Student: The target's chain begins with a methionine, and that very first residue is part of the binding site. What sort of protein is this, and what is set against it?

Tutor: It is a bacterial phosphoribosyltransferase domain-containing protein, and the binder is a 70-residue minibinder that meets it with two helices. Nothing here has been measured: the structures and the effects are all computed.

Student: Then here are the two sequences we start from.
Target: MLRTVAALIQSGLDIILPRKERVVRIDSYRAEDIPVSPAEHEACGVRITTLMQYREEAVADCIKALKYDRAGIAAALLADALAEYLREEIVNMQQFSTKPVVLAPVPLHASRERERGFNQVASILDALPREFKDGTLSRVEPHALARVRATPQQTRLSRSERLQNVANAFAAEGGALRGCHIILVDDVTTTGATLAAAAQPLAGESVTLLALAHA
Starting binder: MKTRDERIEEQYEELSRELRRLAEEEYERFRRYLIEQGYRSPEFQEEYRRRYEESVEEMEEILLLELVLQ

Predicted complex (target, then binder):
Amino acid sequence: MLRTVAALIQSGLDIILPRKERVVRIDSYRAEDIPVSPAEHEACGVRITTLMQYREEAVADCIKALKYDRAGIAAALLADALAEYLREEIVNMQQFSTKPVVLAPVPLHASRERERGFNQVASILDALPREFKDGTLSRVEPHALARVRATPQQTRLSRSERLQNVANAFAAEGGALRGCHIILVDDVTTTGATLAAAAQPLAGESVTLLALAHA
Amino acid sequence: MKTRDERIEEQYEELSRELRRLAEEEYERFRRYLIEQGYRSPEFQEEYRRRYEESVEEMEEILLLELVLQ
Repeated sequence: MLRTVAALIQSGLDIILPRKERVVRIDSYRAEDIPVSPAEHEACGVRITTLMQYREEAVADCIKALKYDRAGIAAALLADALAEYLREEIVNMQQFSTKPVVLAPVPLHASRERERGFNQVASILDALPREFKDGTLSRVEPHALARVRATPQQTRLSRSERLQNVANAFAAEGGALRGCHIILVDDVTTTGATLAAAAQPLAGESVTLLALAHA
Repeated sequence: MKTRDERIEEQYEELSRELRRLAEEEYERFRRYLIEQGYRSPEFQEEYRRRYEESVEEMEEILLLELVLQ
């Protein structure tokens, strides 16, 4: 638990503000400068794939830049890395299944909604090559999943009732995901809890849980 | 004897207090760094504090979610 707190602080606070040094570094990065090291993790009863280590400077620079300046450059660099991984994975899945593949971002946290309502993971997915968006390899459903919003009535619930509602933080929108293999994508994972919660409304569907970086 | 929910609540309160303490230390360190870099306007400082508070709210929600789902 204390390691979880430290990881949350490292990834959460470092992304608040730009630094001039980061801007200069990002302008010089090419796709080969982004170290990709895919890994599997078991957390919160689910298996999560991560592509990168947040402790790598280039990775942290790109993830942080998604939320400030140079977001377009960072999204393109991260999309190139994601595309390289996904192309191989989708081809491998097609050997064993005819299900269409859908890429879906984990929805923004409520605090991020108040800022701009812009999902930075959706920006990465939008920067993917066309074959990931037009049905050739996959399609993108940027609104397939939504957070369940807290209401004033929920703030009057007992603590026990509120704890039960926390586990139901997400809902699937419409039927766009039925009969598909869903790849849920988040930018950074520390514990996997967000991805595990996002997977719950998709119980019974075929799901891959992916984060770009592990912190 | 404590229930599961009571254990979760106690863990959350303890870990949330520690999270806020450590996060505030990091916030103040980086805030001073930004002043040195020329980011001194009251408007910028207010926006930075607001973004910090939103990030801590998100961290606390992730923490609680992990405790509930474990």

Student: The first step is I62E, in the binder's helix 2. I62 rests against the target's L8. I'm curious whether I62E leaves the target bound more firmly than the working design does.

Tutor: Yes, more firmly, by prediction, so E62 is carried forward. It still touches L8, and it now reaches T191 as well. Its side chain hydrogen-bonds to T191 and T194 and to the backbone of A193 and T194. The likely reason is that this polar stretch of the target offers hydrogen bonds that isoleucine cannot make.

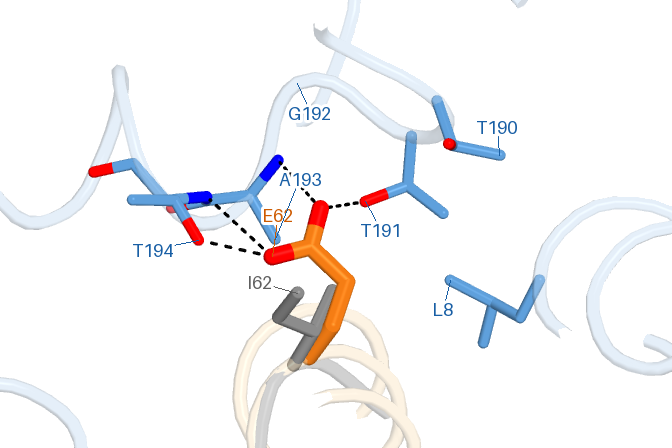
I62E in close-up, with the old side chain gray, the new one orange, and the target's L8, T190, T191, G192, A193 and T194 blue. Here and below, any dashes link polar atoms that lie close in one sampled model; only those that persist from model to model count as bonds in the text.

Student: Next is E58H, one helical turn earlier. E58 forms a salt bridge with the target's R112, hydrogen-bonds to S111 and lies against H109. Is binding better after E58H, or not?

Tutor: Not. It's predicted to be worse, and E58 stays. H58 keeps a hydrogen bond to R112 but loses S111 and H109. Histidine carries no negative charge, so the salt bridge goes too, which probably accounts for much of the loss.

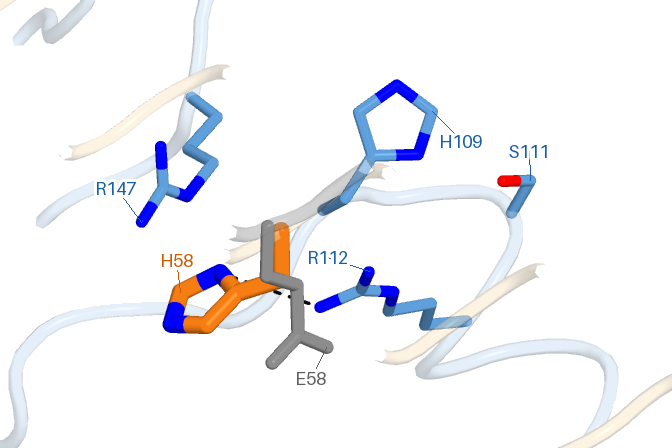
E58H in close-up, with the target's H109, S111, R112 and R147.

Student: Now S55A, also in helix 2. The side chain of S55 hydrogen-bonds to the backbone of the target's G12. Does S55A weaken or strengthen binding to the target?

Tutor: It weakens it, according to the prediction, so the working design keeps S55. A55 has only faint contact with G12 and I16. Alanine has no hydroxyl, so the hydrogen bond is lost, and that is the likely cost.

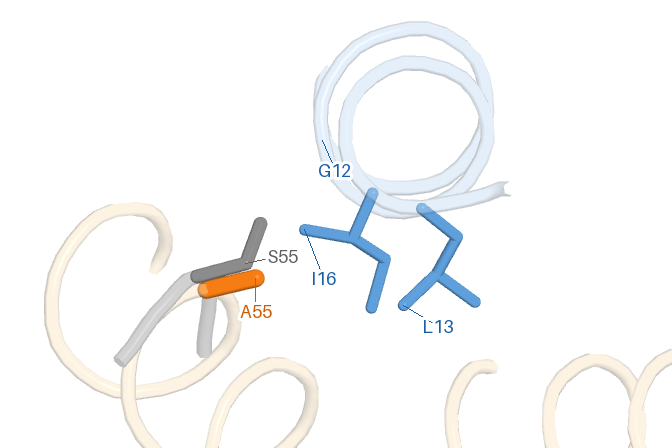
S55A in close-up, with the target's G12, L13 and I16.

Student: L69Y comes next, near the end of helix 2. L69 sits against the target's C44, A196 and A197. Is the L69Y variant worse at binding the target than the working design?

Tutor: Yes, it is predicted to be far worse, and L69 remains. Yet Y69 keeps all three neighbors, adds A193 and Q200, and hydrogen-bonds to the backbone of A167. The contacts don't explain the drop. Tyrosine's extra bulk may be a poor fit among small alanines, but that is only a guess.

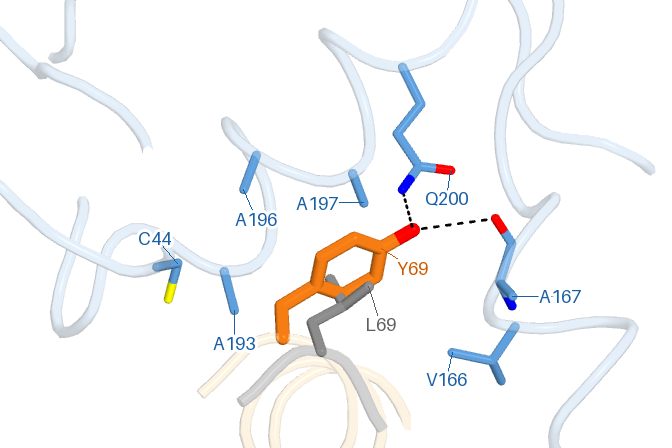
L69Y in close-up, with the target's C44, V166, A167, A193, A196, A197 and Q200.

Student: Then Y27F, in helix 1. Y27 has little to do with the target, just a light brush with L13. Say what Y27F does to the interaction.

Tutor: It loosens the interaction, in the model's view, so Y27 is kept. F27 has the same light brush with L13. Only a hydroxyl is gone, and it had no partner on the target. Some contacts elsewhere disappear, such as A23 with I9 and F44 with P18, but why they should is unclear.

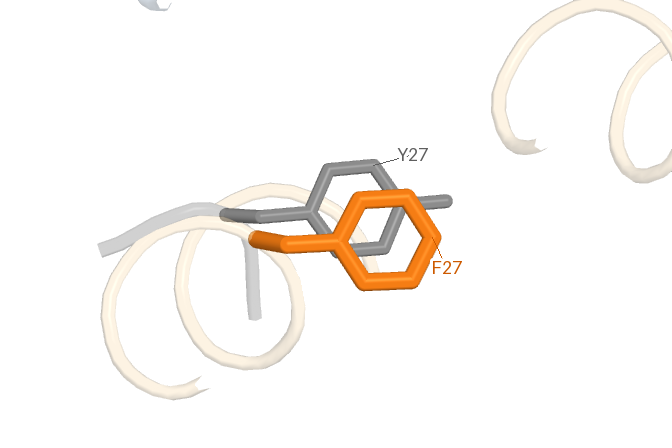
Y27F in close-up, where no target residue is near enough to be drawn.

Student: Back to position 55 with S55D. The working design still has S55 bonded to the backbone of G12. Judge the S55D variant: does binding to the target drop?

Tutor: Yes, it is predicted to drop, and S55 stays. D55 gives up G12 and forms a salt bridge with the target's R112 instead. E58 already pairs with R112, so the new bridge may add little to offset the lost hydrogen bond.

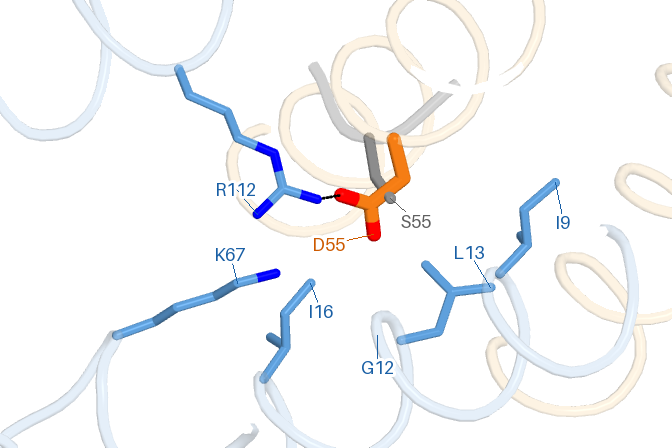
S55D in close-up, with the target's I9, G12, L13, I16, K67 and R112.

Student: This step joins two mutations, Q37A/E62W. Q37, in helix 1, has no lasting contact with the target, while E62 holds the hydrogen bonds around T191 and T194. I'd value your insight on whether the pair binds the target more firmly than the working design.

Tutor: No, far less firmly, by prediction, and neither mutation is kept. The model no longer settles on a trustworthy placement for the binder, so there are no new contacts to read. Tryptophan is bulky and cannot replace the acid's hydrogen bonds, which may well matter, though the pair doesn't separate the two effects.

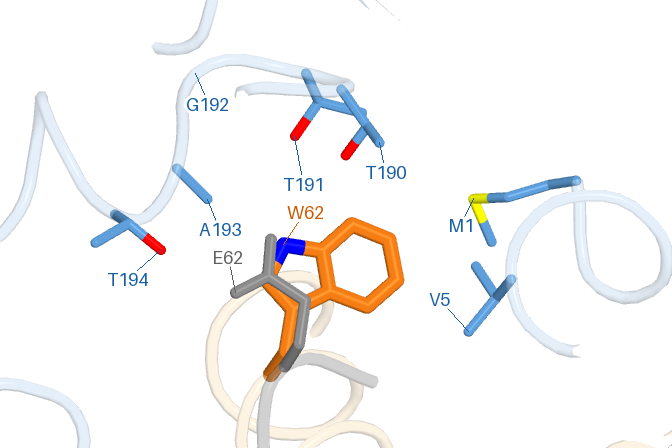
E62W in close-up, with the target's M1, V5, T190, T191, G192, A193 and T194.

Student: Next is L64V/L65V, two neighbors in helix 2. L64 lies against the target's V166, and L65 against V166, A193 and A197. Is binding better after L64V/L65V, or not?

Tutor: Not. It's predicted to be far worse, and both leucines stay. Again the model finds no reliable placement. Valine is smaller than leucine, so both positions probably fill their greasy surroundings less well, but the two shares can't be told apart.

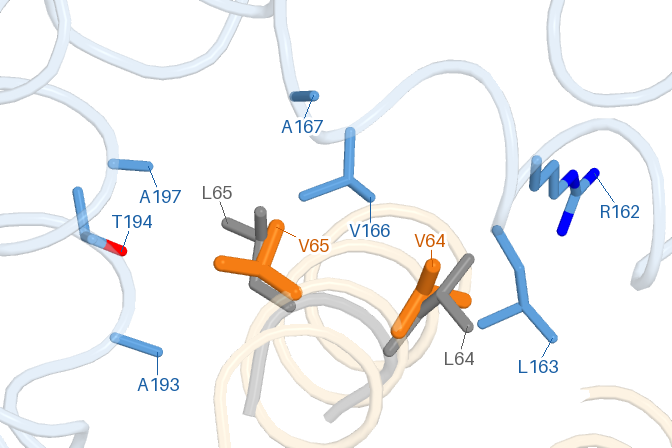
L64V and L65V in close-up, with the target's R162, L163, V166, A167, A193, T194 and A197.

Student: Now L15D/E26K, both in helix 1. L15 touches the target's M1 and V5, and E26 touches L13. Does L15D/E26K weaken or strengthen binding?

Tutor: It weakens it, the prediction says, so L15 and E26 remain. D15 keeps M1 but loses V5, while K26 still meets L13. A charged aspartate is a poor match for greasy V5, which may be part of the cost, but neither mutation is tested alone.

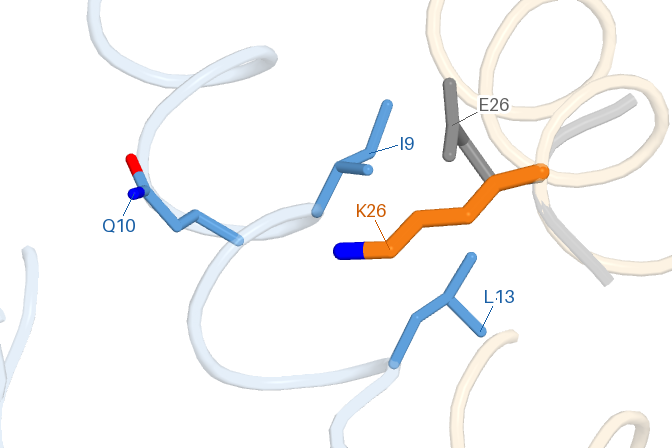
E26K in close-up, with the target's I9, Q10 and L13.

Student: R51K/L65F is next, in helix 2. R51 lies against the target's I16 and Y68, with the like-charged R116 nearby. L65 touches V166, A193 and A197. Is this variant worse at binding the target than the working design?

Tutor: No, it is predicted to be better, and both mutations are carried forward. K51 keeps I16 and Y68, and its side chain hydrogen-bonds to the backbone of K67. F65 keeps L65's contacts and adds A169, F170 and T194. A larger aromatic side chain plausibly fills this greasy pocket better, though the gain can't be divided between the two.

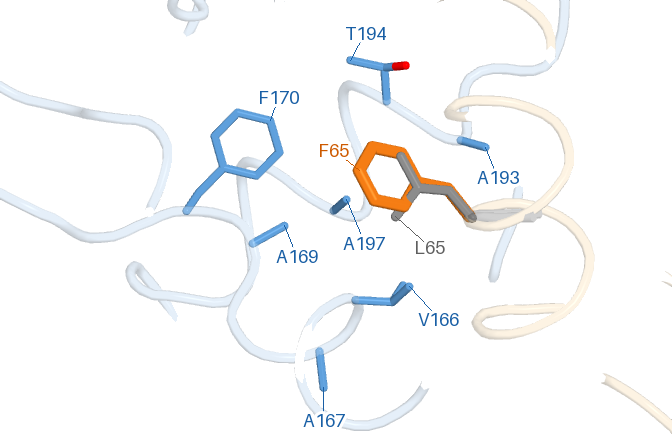
L65F in close-up, with the target's V166, A167, A169, F170, A193, T194 and A197.

Student: The next pair is E26R/Y48P. E26 touches the target's L13, and Y48, early in helix 2, touches I16. Say what E26R/Y48P does to the interaction with the target.

Tutor: It loosens the interaction, by prediction, and neither mutation is kept. R26 still meets L13, but P48 has no lasting contact. Proline tends to disrupt helices, so Y48P is a plausible culprit, though not a proven one.

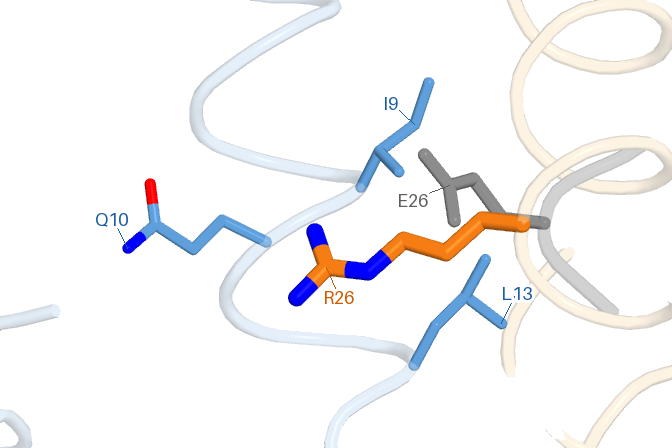
E26R in close-up, with the target's I9, Q10 and L13.

Student: Position 15 returns in L15E/E66L. L15 touches M1 and V5, and E66, in helix 2, touches M1 and T191. Does predicted binding drop?

Tutor: No, it holds about steady in the prediction, so the working design is left unchanged. E15 has only a slight contact with the target's L2. L66 keeps T191 and swaps M1 for A193. A loss at 15 may be offset by a gain at 66, but the pair can't show that.

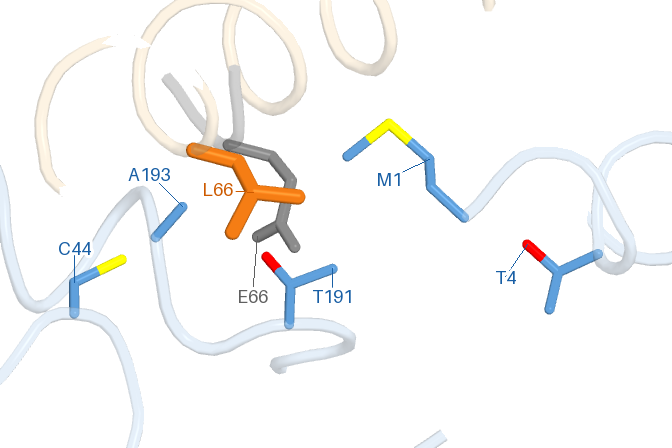
E66L in close-up, with the target's M1, T4, C44, T191 and A193.

Student: Now F30Q, in helix 1. F30 lies against the target's L13 and L17. I'm curious whether F30Q leaves the target bound more firmly than the working design does.

Tutor: Yes, more firmly, by prediction, and Q30 is carried forward. It keeps L17 but loses L13. With fewer contacts than before, the interface doesn't explain the gain.

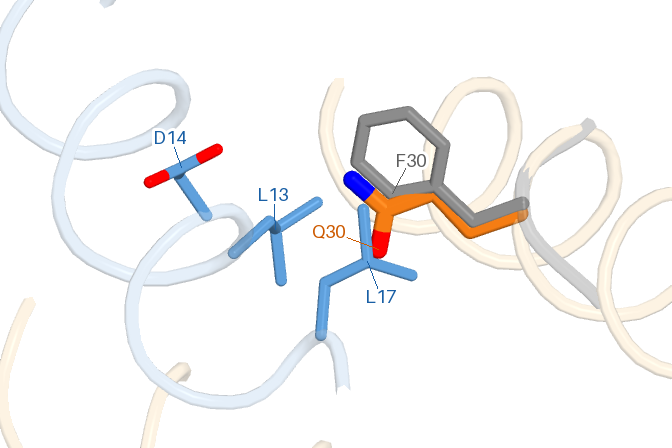
F30Q in close-up, with the target's L13, D14 and L17.

Student: E47N/E58Q comes next, in helix 2. E47 sits near the target's E115, which has the same charge, and E58 has its salt bridge with R112 and its contact with H109. Is binding better now, or not?

Tutor: Not. It's predicted to be worse, and both glutamates stay. N47 has no lasting contact. Q58 keeps H109 but, being neutral, loses the salt bridge. That fits what E58H shows, though here two mutations share the result.

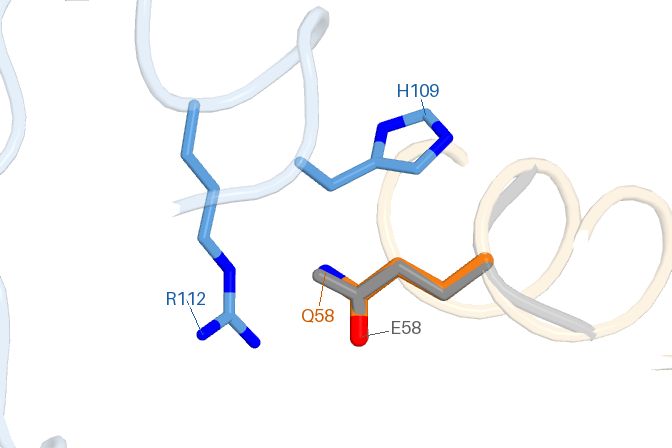
E58Q in close-up, with the target's H109 and R112.

Student: L19A is in the middle of helix 1, where L19 touches the target's V5 and I9. Does it weaken or strengthen binding?

Tutor: It weakens it greatly, according to the prediction, so L19 stays. A19 keeps V5 but no longer reaches I9. Alanine is much smaller, and the lost greasy contact is the likely reason.

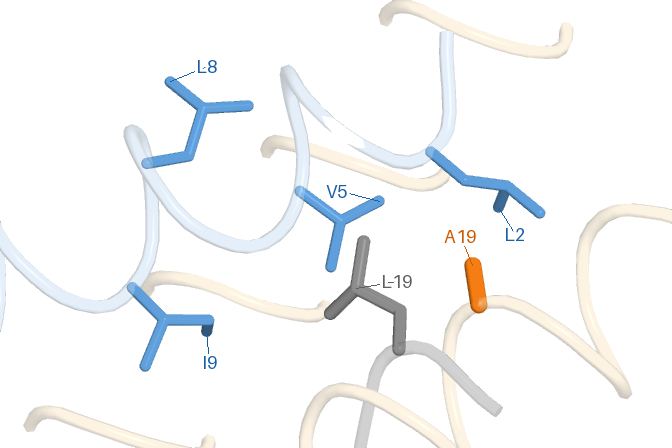
L19A in close-up, with the target's L2, V5, L8 and I9.

Student: And L67F, late in helix 2, where L67 touches the target's M1? Is that variant worse at binding than the working design?

Tutor: Yes, it is predicted to be worse, and L67 remains. F67 still touches M1, while D5 loses its contact with L163 elsewhere. The contacts offer no clear reason.

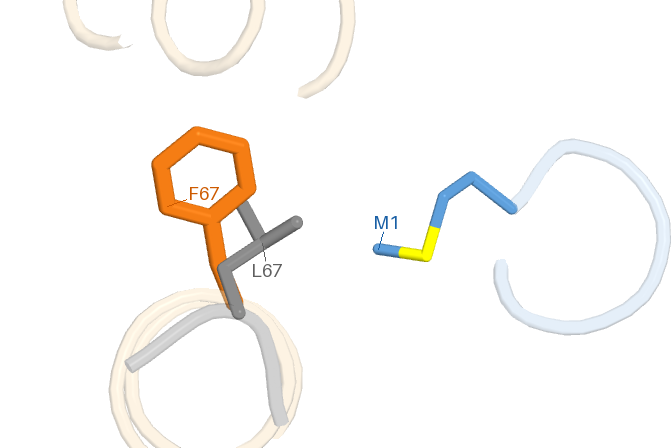
L67F in close-up, with the target's M1.

Student: So where does the working design end up?

Tutor: It carries F30Q, R51K, I62E and L65F, and it is predicted to bind far better than the starting design.
Final binder: MKTRDERIEEQYEELSRELRRLAEEEYERQRRYLIEQGYRSPEFQEEYRRKYEESVEEMEEELLFELVLQ

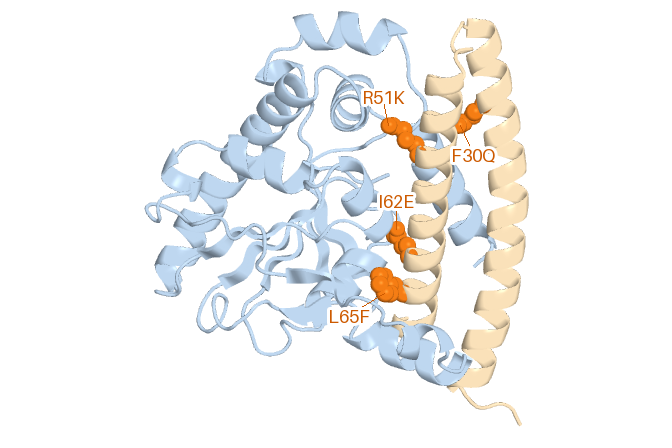
The whole final complex, with the target pale blue, the binder pale orange, and the side chains that differ from the start as orange spheres.

Student: What does this target want from a binder, then?

Tutor: The predictions favor a greasy core with acids placed beside it. L19 should stay large to meet V5 and I9. Position 65 does well with a big aromatic facing V166, F170 and A193, although L65F was tried only alongside R51K. L67 and L69 are best left as leucine, since a larger ring is predicted to hurt at either one.

Among the polar positions, 62 wants an acid for the T191 stretch, and 58 wants a glutamate to pair with R112. Position 55 wants a serine for the backbone of G12, as both alanine and aspartate do worse. At 30, glutamine is favored over phenylalanine, and at 27, tyrosine over phenylalanine, for reasons the contacts don't reveal.

What should be avoided is shrinking the core leucines, neutralizing E58 or trading away S55. Proline at 48 and tryptophan at 62 also look risky, but each was tried only with a partner. Position 15 stays open: an acid there accompanies one loss and one steady result, each time with a second mutation.